The target is a DUF4286 family protein from Pseudomonadota, and the binder is a helical minibinder of 65 residues.

Target sequence: MPTTWLKVRAVLAEPADRPRFDAWYAEEHLPDAKQGFGARRAWRCWSRTDPLVHYAFYEFPDAATAEAALASPALRDLVAEFDRVWDSRVTRMRELLELAGDI

Starting binder: MKAKDLIKMIKRMDDPEEIIEGLEVLRGYEEEYLQSLFPTYIDQMISAARAGDLKKVRLYLALLL

Predicted complex (target, then binder):
Amino acid sequence: MPTTWLKVRAVLAEPADRPRFDAWYAEEHLPDAKQGFGARRAWRCWSRTDPLVHYAFYEFPDAATAEAALASPALRDLVAEFDRVWDSRVTRMRELLELAGDI
Amino acid sequence: MKAKDLIKMIKRMDDPEEIIEGLEVLRGYEEEYLQSLFPTYIDQMISAARAGDLKKVRLYLALLL
């Protein structure tokens, strides 16, 4: 059963929002999402090629566990809070990624 | 109506024909993140709805939220 990650790509509409988004994600959202999804690990990055693009990753032991998290009330609650704070100022897209190999 | 509002509505639907109609409307939205989808992304959801696999439809929709 391959390790599986949920990748969340967020695009900010306004550069001026970046400091507040950075602080909010670090202090509130990443911890809340890690706990809500039951992820083993979570981390986040800013893109080095597009300063308005942020990524968050949540690690699960397998795809079924990740899919269950996405189907759970935790996703609905996290989406509602994100949308309440950011509305149309930040758009997101998610992807499930399963380990195909490492060296 | 925002794309995200439509996505949330489709996700709550139980009737495959309503879901397919909603997905066809969603296909016409021009938001950048929707335009970056795989060419078959919407078609896969429509096929899943026709097969009664609403879990797959809802999973794919959740990835857009």

The target's site includes strand residues (Leu6, Arg9, Val11 and Thr91 through Glu95), helix residues (Glu67, Leu70, Leu75, Arg76, Val79 and Asp83) and Asp87 in a loop.

All structures, and all verdicts on what a change does to binding, are computed rather than measured. Each mutant is made from the best binder so far, called the parent, and compared with it.

## Mutant 1: Leu34→Lys

What happens when a leucine in a binder loop becomes lysine?

Prediction: The modelled interface improves greatly, and this mutant becomes the parent. Leu34 has no steady contact, and Lys34 only grazes target Arg9 and Val11. The gain may come through its neighbours: binder Tyr33 gains a backbone hydrogen bond to target Thr91, and binder Gln35 now hydrogen bonds to Arg9. Binder Lys8 loses its salt bridge to target Asp83.

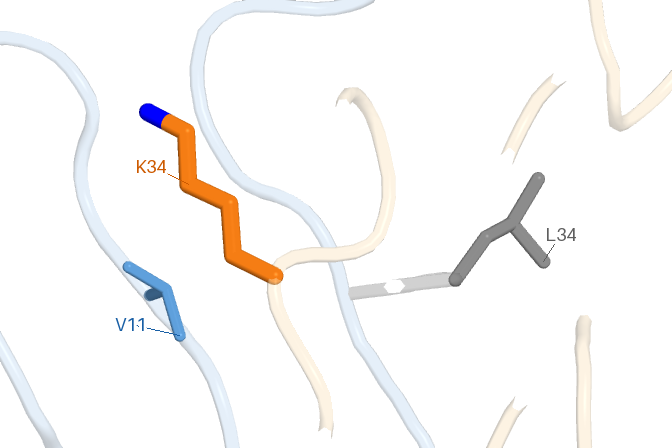
Leu34→Lys near target Val11, with the old binder laid onto the new pose, the old side chain gray, the new one orange and the target blue. Only one of the repeated predictions is pictured each time, with dashes for its possible hydrogen bonds; the text follows the consensus of the predictions, so the two can differ.

## Mutant 2: Lys4→Arg and Phe38→Tyr

Do two conservative changes, in helices 1 and 3, matter?

Prediction: Modelled binding is about the same, so the parent stays. Arg4 keeps the salt bridge to target Asp83 and adds one to Asp87, while Tyr38 rests on target Met93 as phenylalanine does. Binder Tyr33 and Gln35 lose hydrogen bonding, perhaps offsetting any gain.

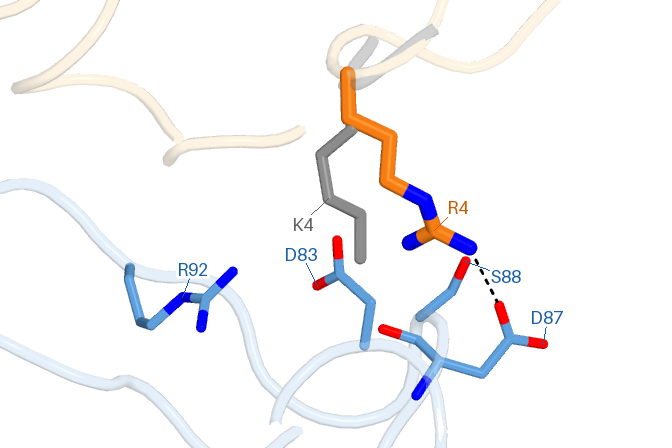
Lys4→Arg with target Asp83, Asp87, Ser88 and Arg92.

## Mutant 3: Lys11→Glu and Leu37→Glu

What if helices 1 and 3 each receive a glutamate?

Prediction: The pair is predicted to be helpful, and both changes are carried forward. Lys11 has no steady partner, whereas Glu11 forms a salt bridge with target Arg76, against which binder Leu65 now also packs. Glu37 gives up most of leucine's contact with target Met93. The new charge pairing is a plausible cause, but neither change is tested alone.

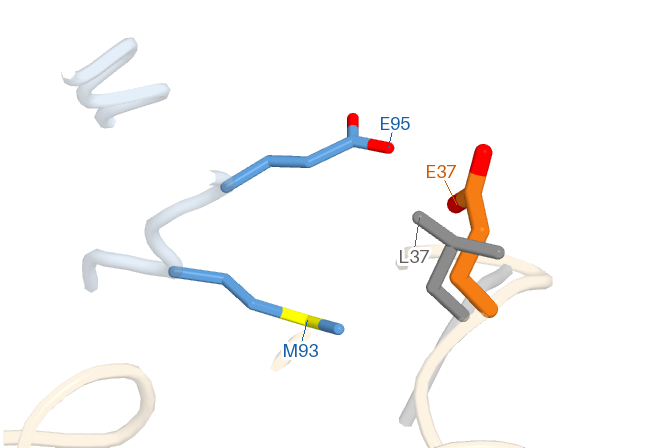
Leu37→Glu beside target Met93 and Glu95.

## Mutant 4: Ala62→Met and Leu64→Ser

How does helix 4 take one larger side chain and one smaller?

Prediction: The modelled interface deteriorates sharply. Met62 keeps the backbone hydrogen bond to target Arg94 and reaches Leu75. Ser64, small and polar, only brushes target Met93 where leucine packs against it, and binder Leu65 leaves target Arg76. Lost nonpolar contact may be responsible, though the two changes are not separated here.

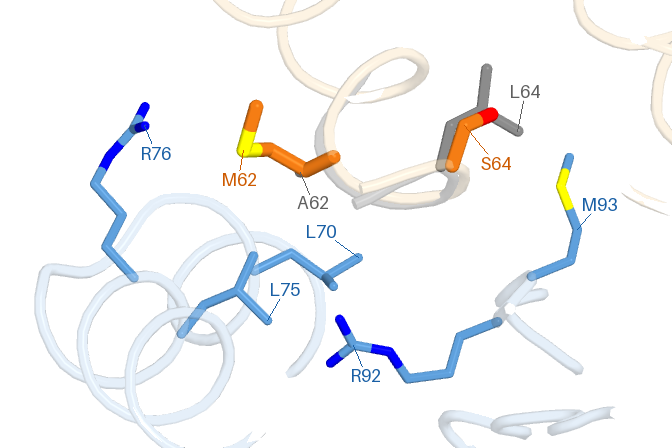
Ala62→Met and Leu64→Ser with target Leu70, Leu75, Arg76, Arg92 and Met93.

## Mutant 5: Lys8→Arg

Does exchanging one positive residue for another in helix 1 make a difference?

Prediction: The change is predicted to be harmless, but is not kept. Lys8 has no lasting contact in this parent, and Arg8 just skims target Val79. A new contact between binder Ala62 and target Leu70 brings no clear benefit.

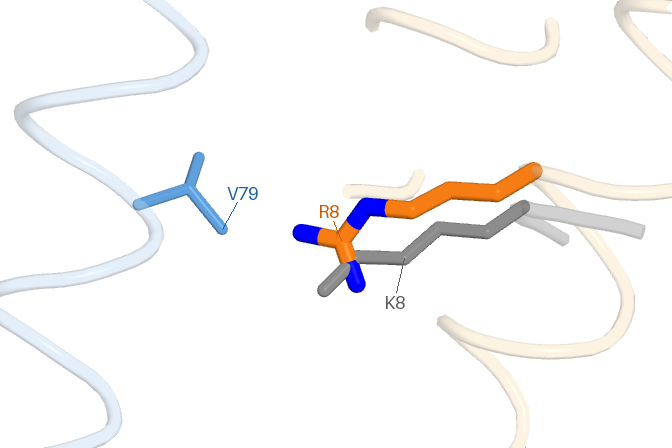
Lys8→Arg near target Val79.

## Mutant 6: Leu59→Lys

What does a positive charge do at this position in helix 4?

Prediction: Predicted binding is weaker. Leu59 lies against target Glu67 and Leu70. Lys59 trades that packing for a salt bridge to Glu67, and binder Leu63 and Leu65 lose contact with target Leu70 and Arg76, respectively. Despite gains at binder Lys4 and Lys34, covering Leu70 seems worth more than the charge pair.

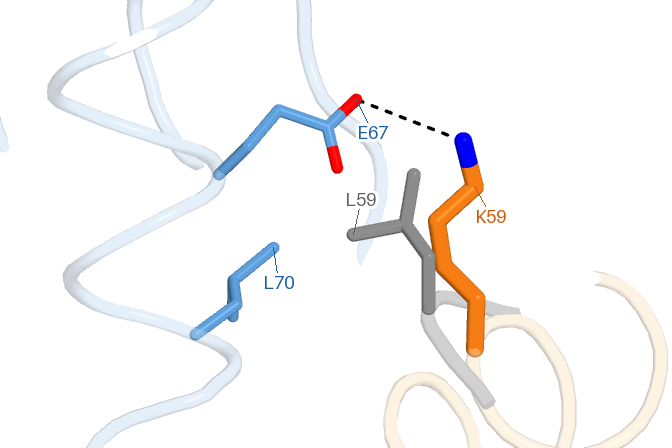
Leu59→Lys with target Glu67 and Leu70.

## Mutant 7: Phe38→Leu and Tyr41→Ile

What if two aromatic rings in helix 3 become branched aliphatic side chains?

Prediction: Together they are predicted to be harmful. Both new residues still touch target Met93, but isoleucine has no hydroxyl and loses Tyr41's hydrogen bond to the backbone of target Arg94. That loss may explain the result, although either change could contribute.

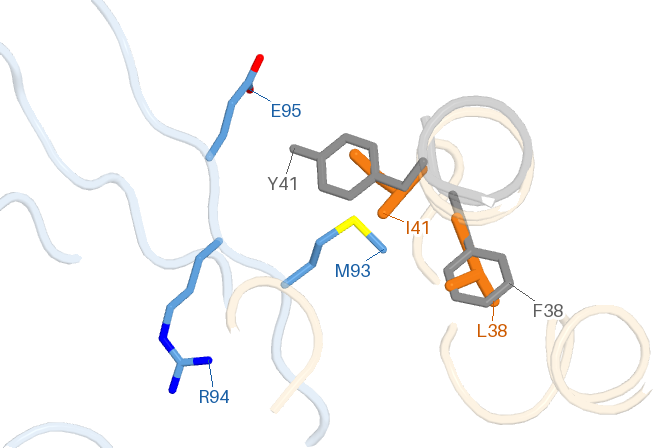
Phe38→Leu and Tyr41→Ile with target Met93, Arg94 and Glu95.

## Mutant 8: Gln35→Asn

What follows from shortening an amide side chain in the binder's loop by one carbon?

Prediction: Predicted binding is stronger, making this the new parent. Gln35 lies against target Arg9 and Met93, while Asn35 touches only Met93. Contacts alone do not explain the gain, but the shorter side chain may fit more easily beside the target's strands.

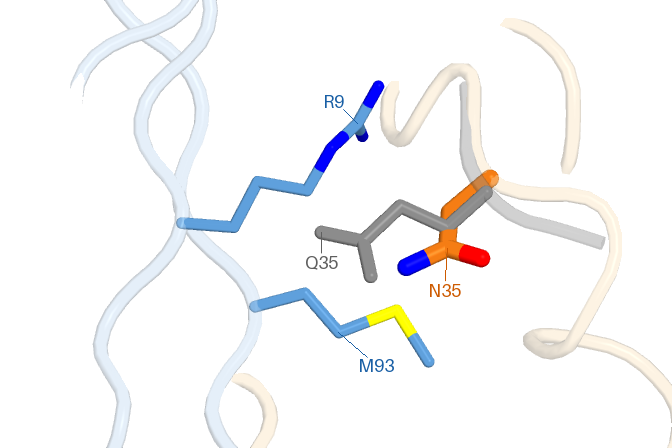
Gln35→Asn with target Arg9 and Met93.

## Mutant 9: Asn35→Met

How does a longer, nonpolar residue fare in the same place?

Prediction: Modelled binding is much weaker. Met35 reaches target Arg9 as well as Met93, but binder Lys34 loses its backbone hydrogen bond to Arg9, and binder Tyr33 comes off target Arg92. Glutamine and methionine both rank below asparagine, suggesting that extra length disturbs this loop.

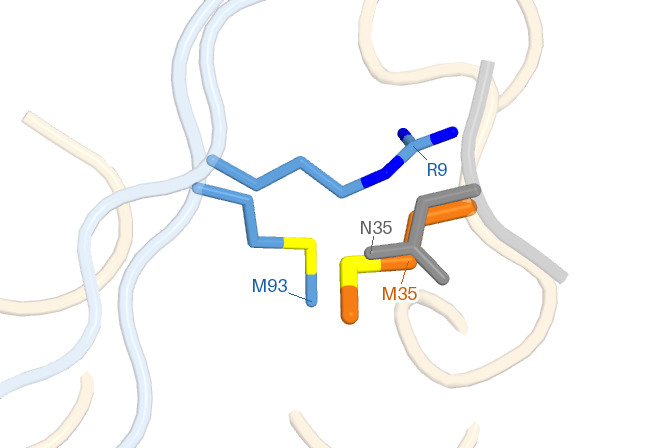
Asn35→Met with target Arg9 and Met93.

## Mutant 10: Arg58→Lys

Does it matter which basic residue occupies this position in helix 4?

Prediction: Predicted binding is essentially unchanged, and the parent stays. Neither residue makes steady contact with the target, and the charge is preserved, which probably accounts for the indifference.

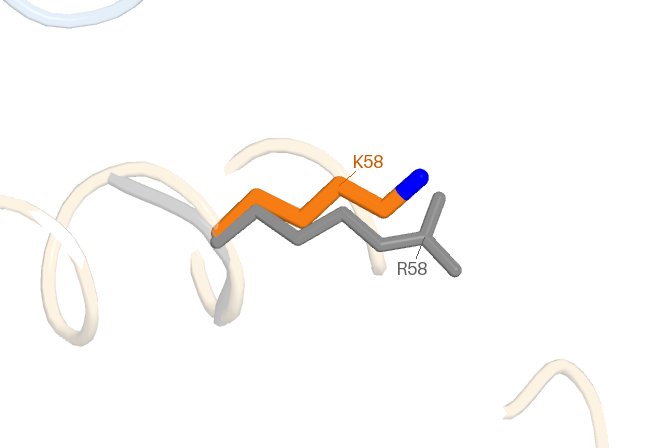
Arg58→Lys, with no target residue close enough to draw.

## Mutant 11: Leu63→Asp

What happens when an acidic residue replaces a leucine late in helix 4?

Prediction: The change is predicted to be very harmful. Asp63 keeps the backbone pairing and contact with target Arg94 but loses leucine's packing on Leu70. Binder Leu59 also leaves target Glu67 and Leu70, and binder Glu11 loses its salt bridge. New contacts appear elsewhere, yet a short, charged side chain seems poorly suited to this nonpolar patch.

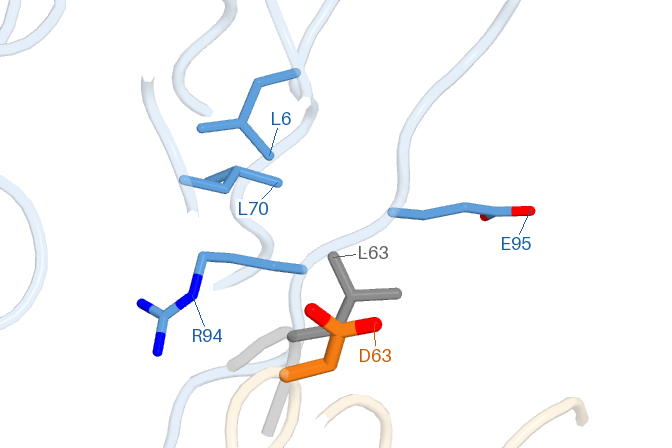
Leu63→Asp among target Leu6, Leu70, Arg94 and Glu95.

## Mutant 12: Tyr41→Ile

What does this helix 3 change from mutant 7 do alone?

Prediction: The modelled interface deteriorates. Ile41 again keeps contact with target Met93 and loses the hydrogen bond to the Arg94 backbone. With binder Phe38 intact, the cost belongs to position 41, where the tyrosine's reach and hydroxyl probably matter.

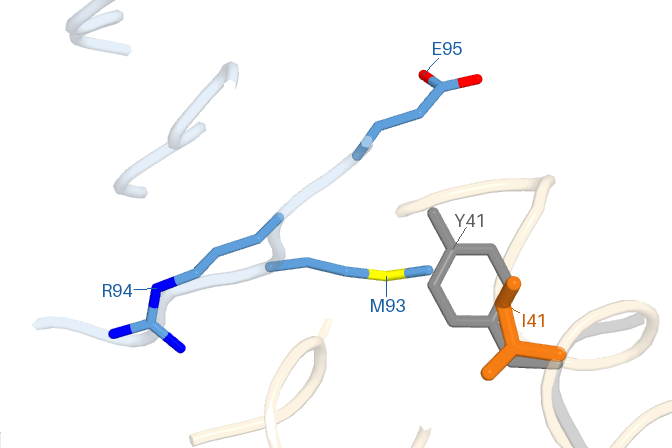
Tyr41→Ile with target Met93, Arg94 and Glu95.

## Mutant 13: Glu37→Asp and Ala62→Met

What if the methionine from mutant 4 is paired with a shorter acid in helix 3?

Prediction: Modelled binding holds about level, and neither change is kept. Glu37 only grazes target Met93, while Asp37 sits near the like charge of target Glu95. Met62 again adds contact with target Leu75. Its apparent tolerance here points to Leu64→Ser as the likelier problem in mutant 4, without proving it.

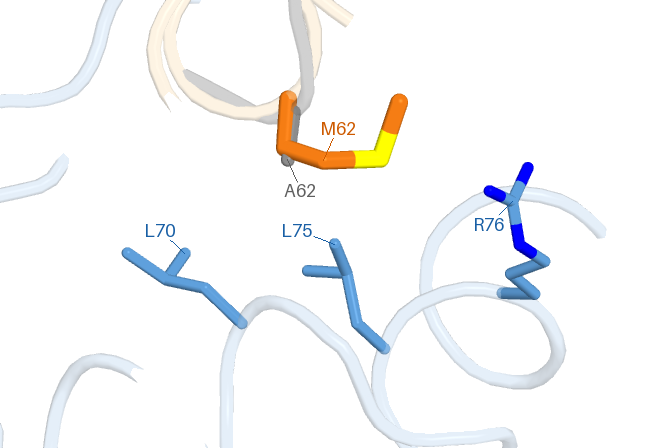
Ala62→Met with target Leu70, Leu75 and Arg76.

## Mutant 14: Tyr41→Lys and Leu63→Gly

How does the binder respond to lysine in helix 3 and glycine in helix 4?

Prediction: Predicted binding is far weaker. Lys41 touches target Met93 but lacks tyrosine's hydrogen bond to Arg94. Gly63 still pairs with the Arg94 backbone, but has no side chain to lay against that residue or target Leu70. Both losses may contribute, and glycine may also loosen the helix.

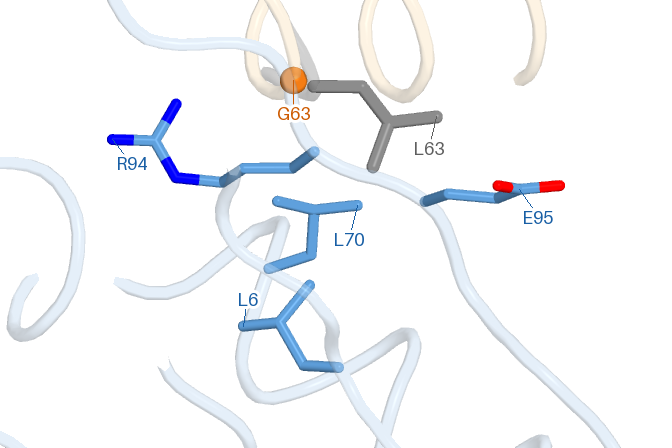
Leu63→Gly among target Leu6, Leu70, Arg94 and Glu95.

## Mutant 15: Leu64→Phe

What does an aromatic ring do at the end of helix 4?

Prediction: The modelled interface deteriorates greatly. Phe64 meets target Met93 as leucine does, but binder Phe38 loses its contact with Met93, and binder Tyr41 loses its hydrogen bond to target Arg94. The ring probably crowds these neighbours.

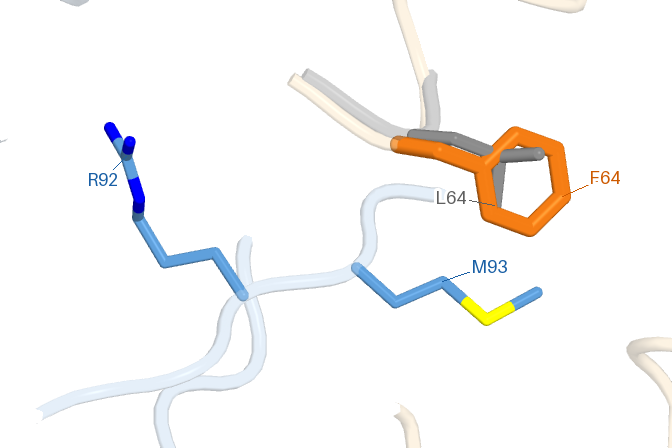
Leu64→Phe beside target Arg92 and Met93.

## Mutant 16: Tyr33→Leu

What if leucine takes the place of a tyrosine in helix 2?

Prediction: This change is predicted to be harmful. Tyr33 spreads across target Thr91, Arg92 and Met93, whereas Leu33 only skims Thr91 and Arg92. A broad, flat ring seems to cover this strand better.

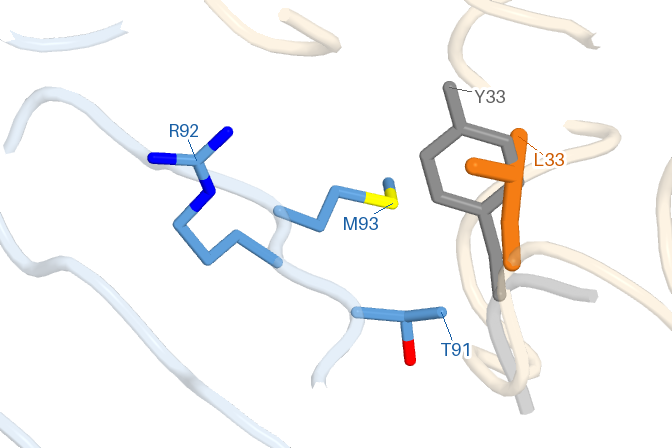
Tyr33→Leu with target Thr91, Arg92 and Met93.

## Mutant 17: Glu37→Met

Does it matter if this helix 3 position becomes nonpolar again?

Prediction: Modelled binding hardly moves, so Glu37 stays. Both side chains make only glancing contact with target Met93, suggesting a peripheral position where negative charge is not essential.

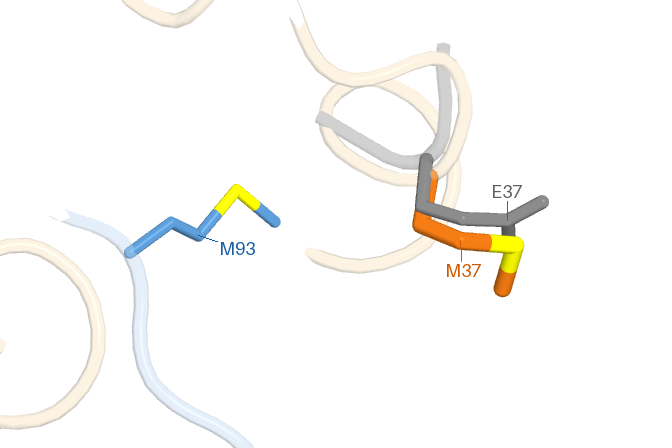
Glu37→Met near target Met93.

## Mutant 18: Phe38→Gly

What happens when the next residue in helix 3 has its side chain removed?

Prediction: Predicted binding is much weaker. Phe38 rests on target Met93, which Gly38 scarcely reaches. Binder Tyr33, Lys34 and Asn35 also lose contacts with target Arg92, Arg9 and Met93, respectively. A bulky side chain here may both cover Met93 and support the nearby loop.

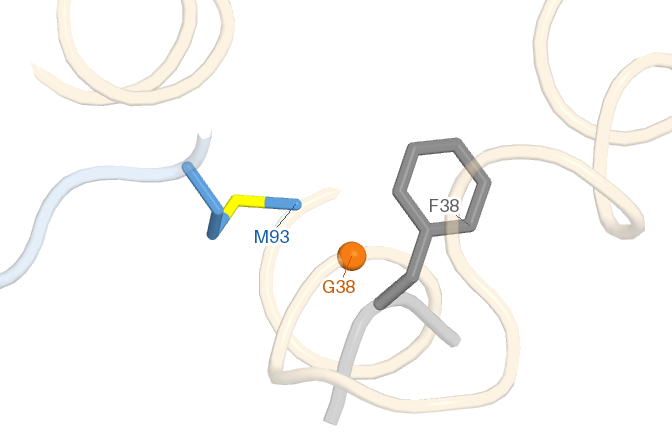
Phe38→Gly beside target Met93.

## Mutant 19: Glu32→Tyr and Tyr33→Phe

What if helix 2 gains one ring and loses the hydroxyl from another?

Prediction: The pair is predicted to be harmless, and the parent stays. Tyr32 packs against target Thr91 in place of Glu32's backbone hydrogen bond, while Phe33 keeps only the contact with target Met93. The two rings may share the coverage that Tyr33 provides in the parent.

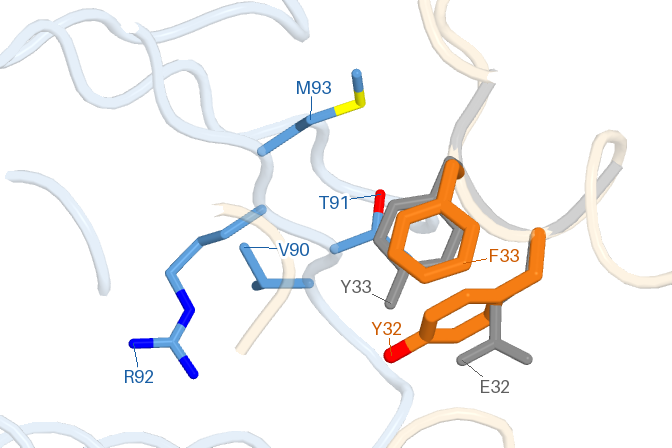
Glu32→Tyr and Tyr33→Phe with target Val90, Thr91, Arg92 and Met93.

## What the predictions favor

The best design is mutant 8, carrying Lys11→Glu, Leu34→Lys, Gln35→Asn and Leu37→Glu. It ranks far above the start, and its interface is predicted with confidence.

Final binder: MKAKDLIKMIERMDDPEEIIEGLEVLRGYEEEYKNSEFPTYIDQMISAARAGDLKKVRLYLALLL

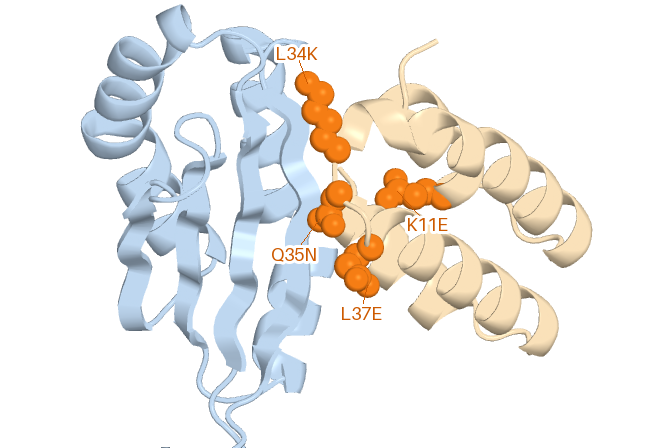
The final complex, with the target pale blue, the binder pale orange and side chains that differ from the start as orange spheres.

The predictions favor a binder that surrounds target Met93 with well-fitted side chains: an aromatic ring at binder position 33, a bulky residue such as phenylalanine at 38, tyrosine at 41 and leucine at 64. Tyr41 also hydrogen bonds to the backbone of target Arg94, a residue further held by the backbone of binder positions 62, 63 and 65. Leucines at 59 and 63 cover a second nonpolar patch at target Leu70.

In the binder's loop, lysine is favored over leucine at 34, and asparagine over the longer residues tried at 35. Binder Glu11 and Lys2 complement the charges of target Arg76 and Asp87, though their separate contributions are untested. Binder positions 8, 37 and 58 appear tolerant.

The predictions argue against trading the Leu70 packing for charge, putting glycine at packing positions, replacing Tyr41 with a residue that drops its hydrogen bond, or enlarging the side chains at 35 and 64. An added contact is no assurance of stronger predicted binding, especially when neighbouring residues lose theirs.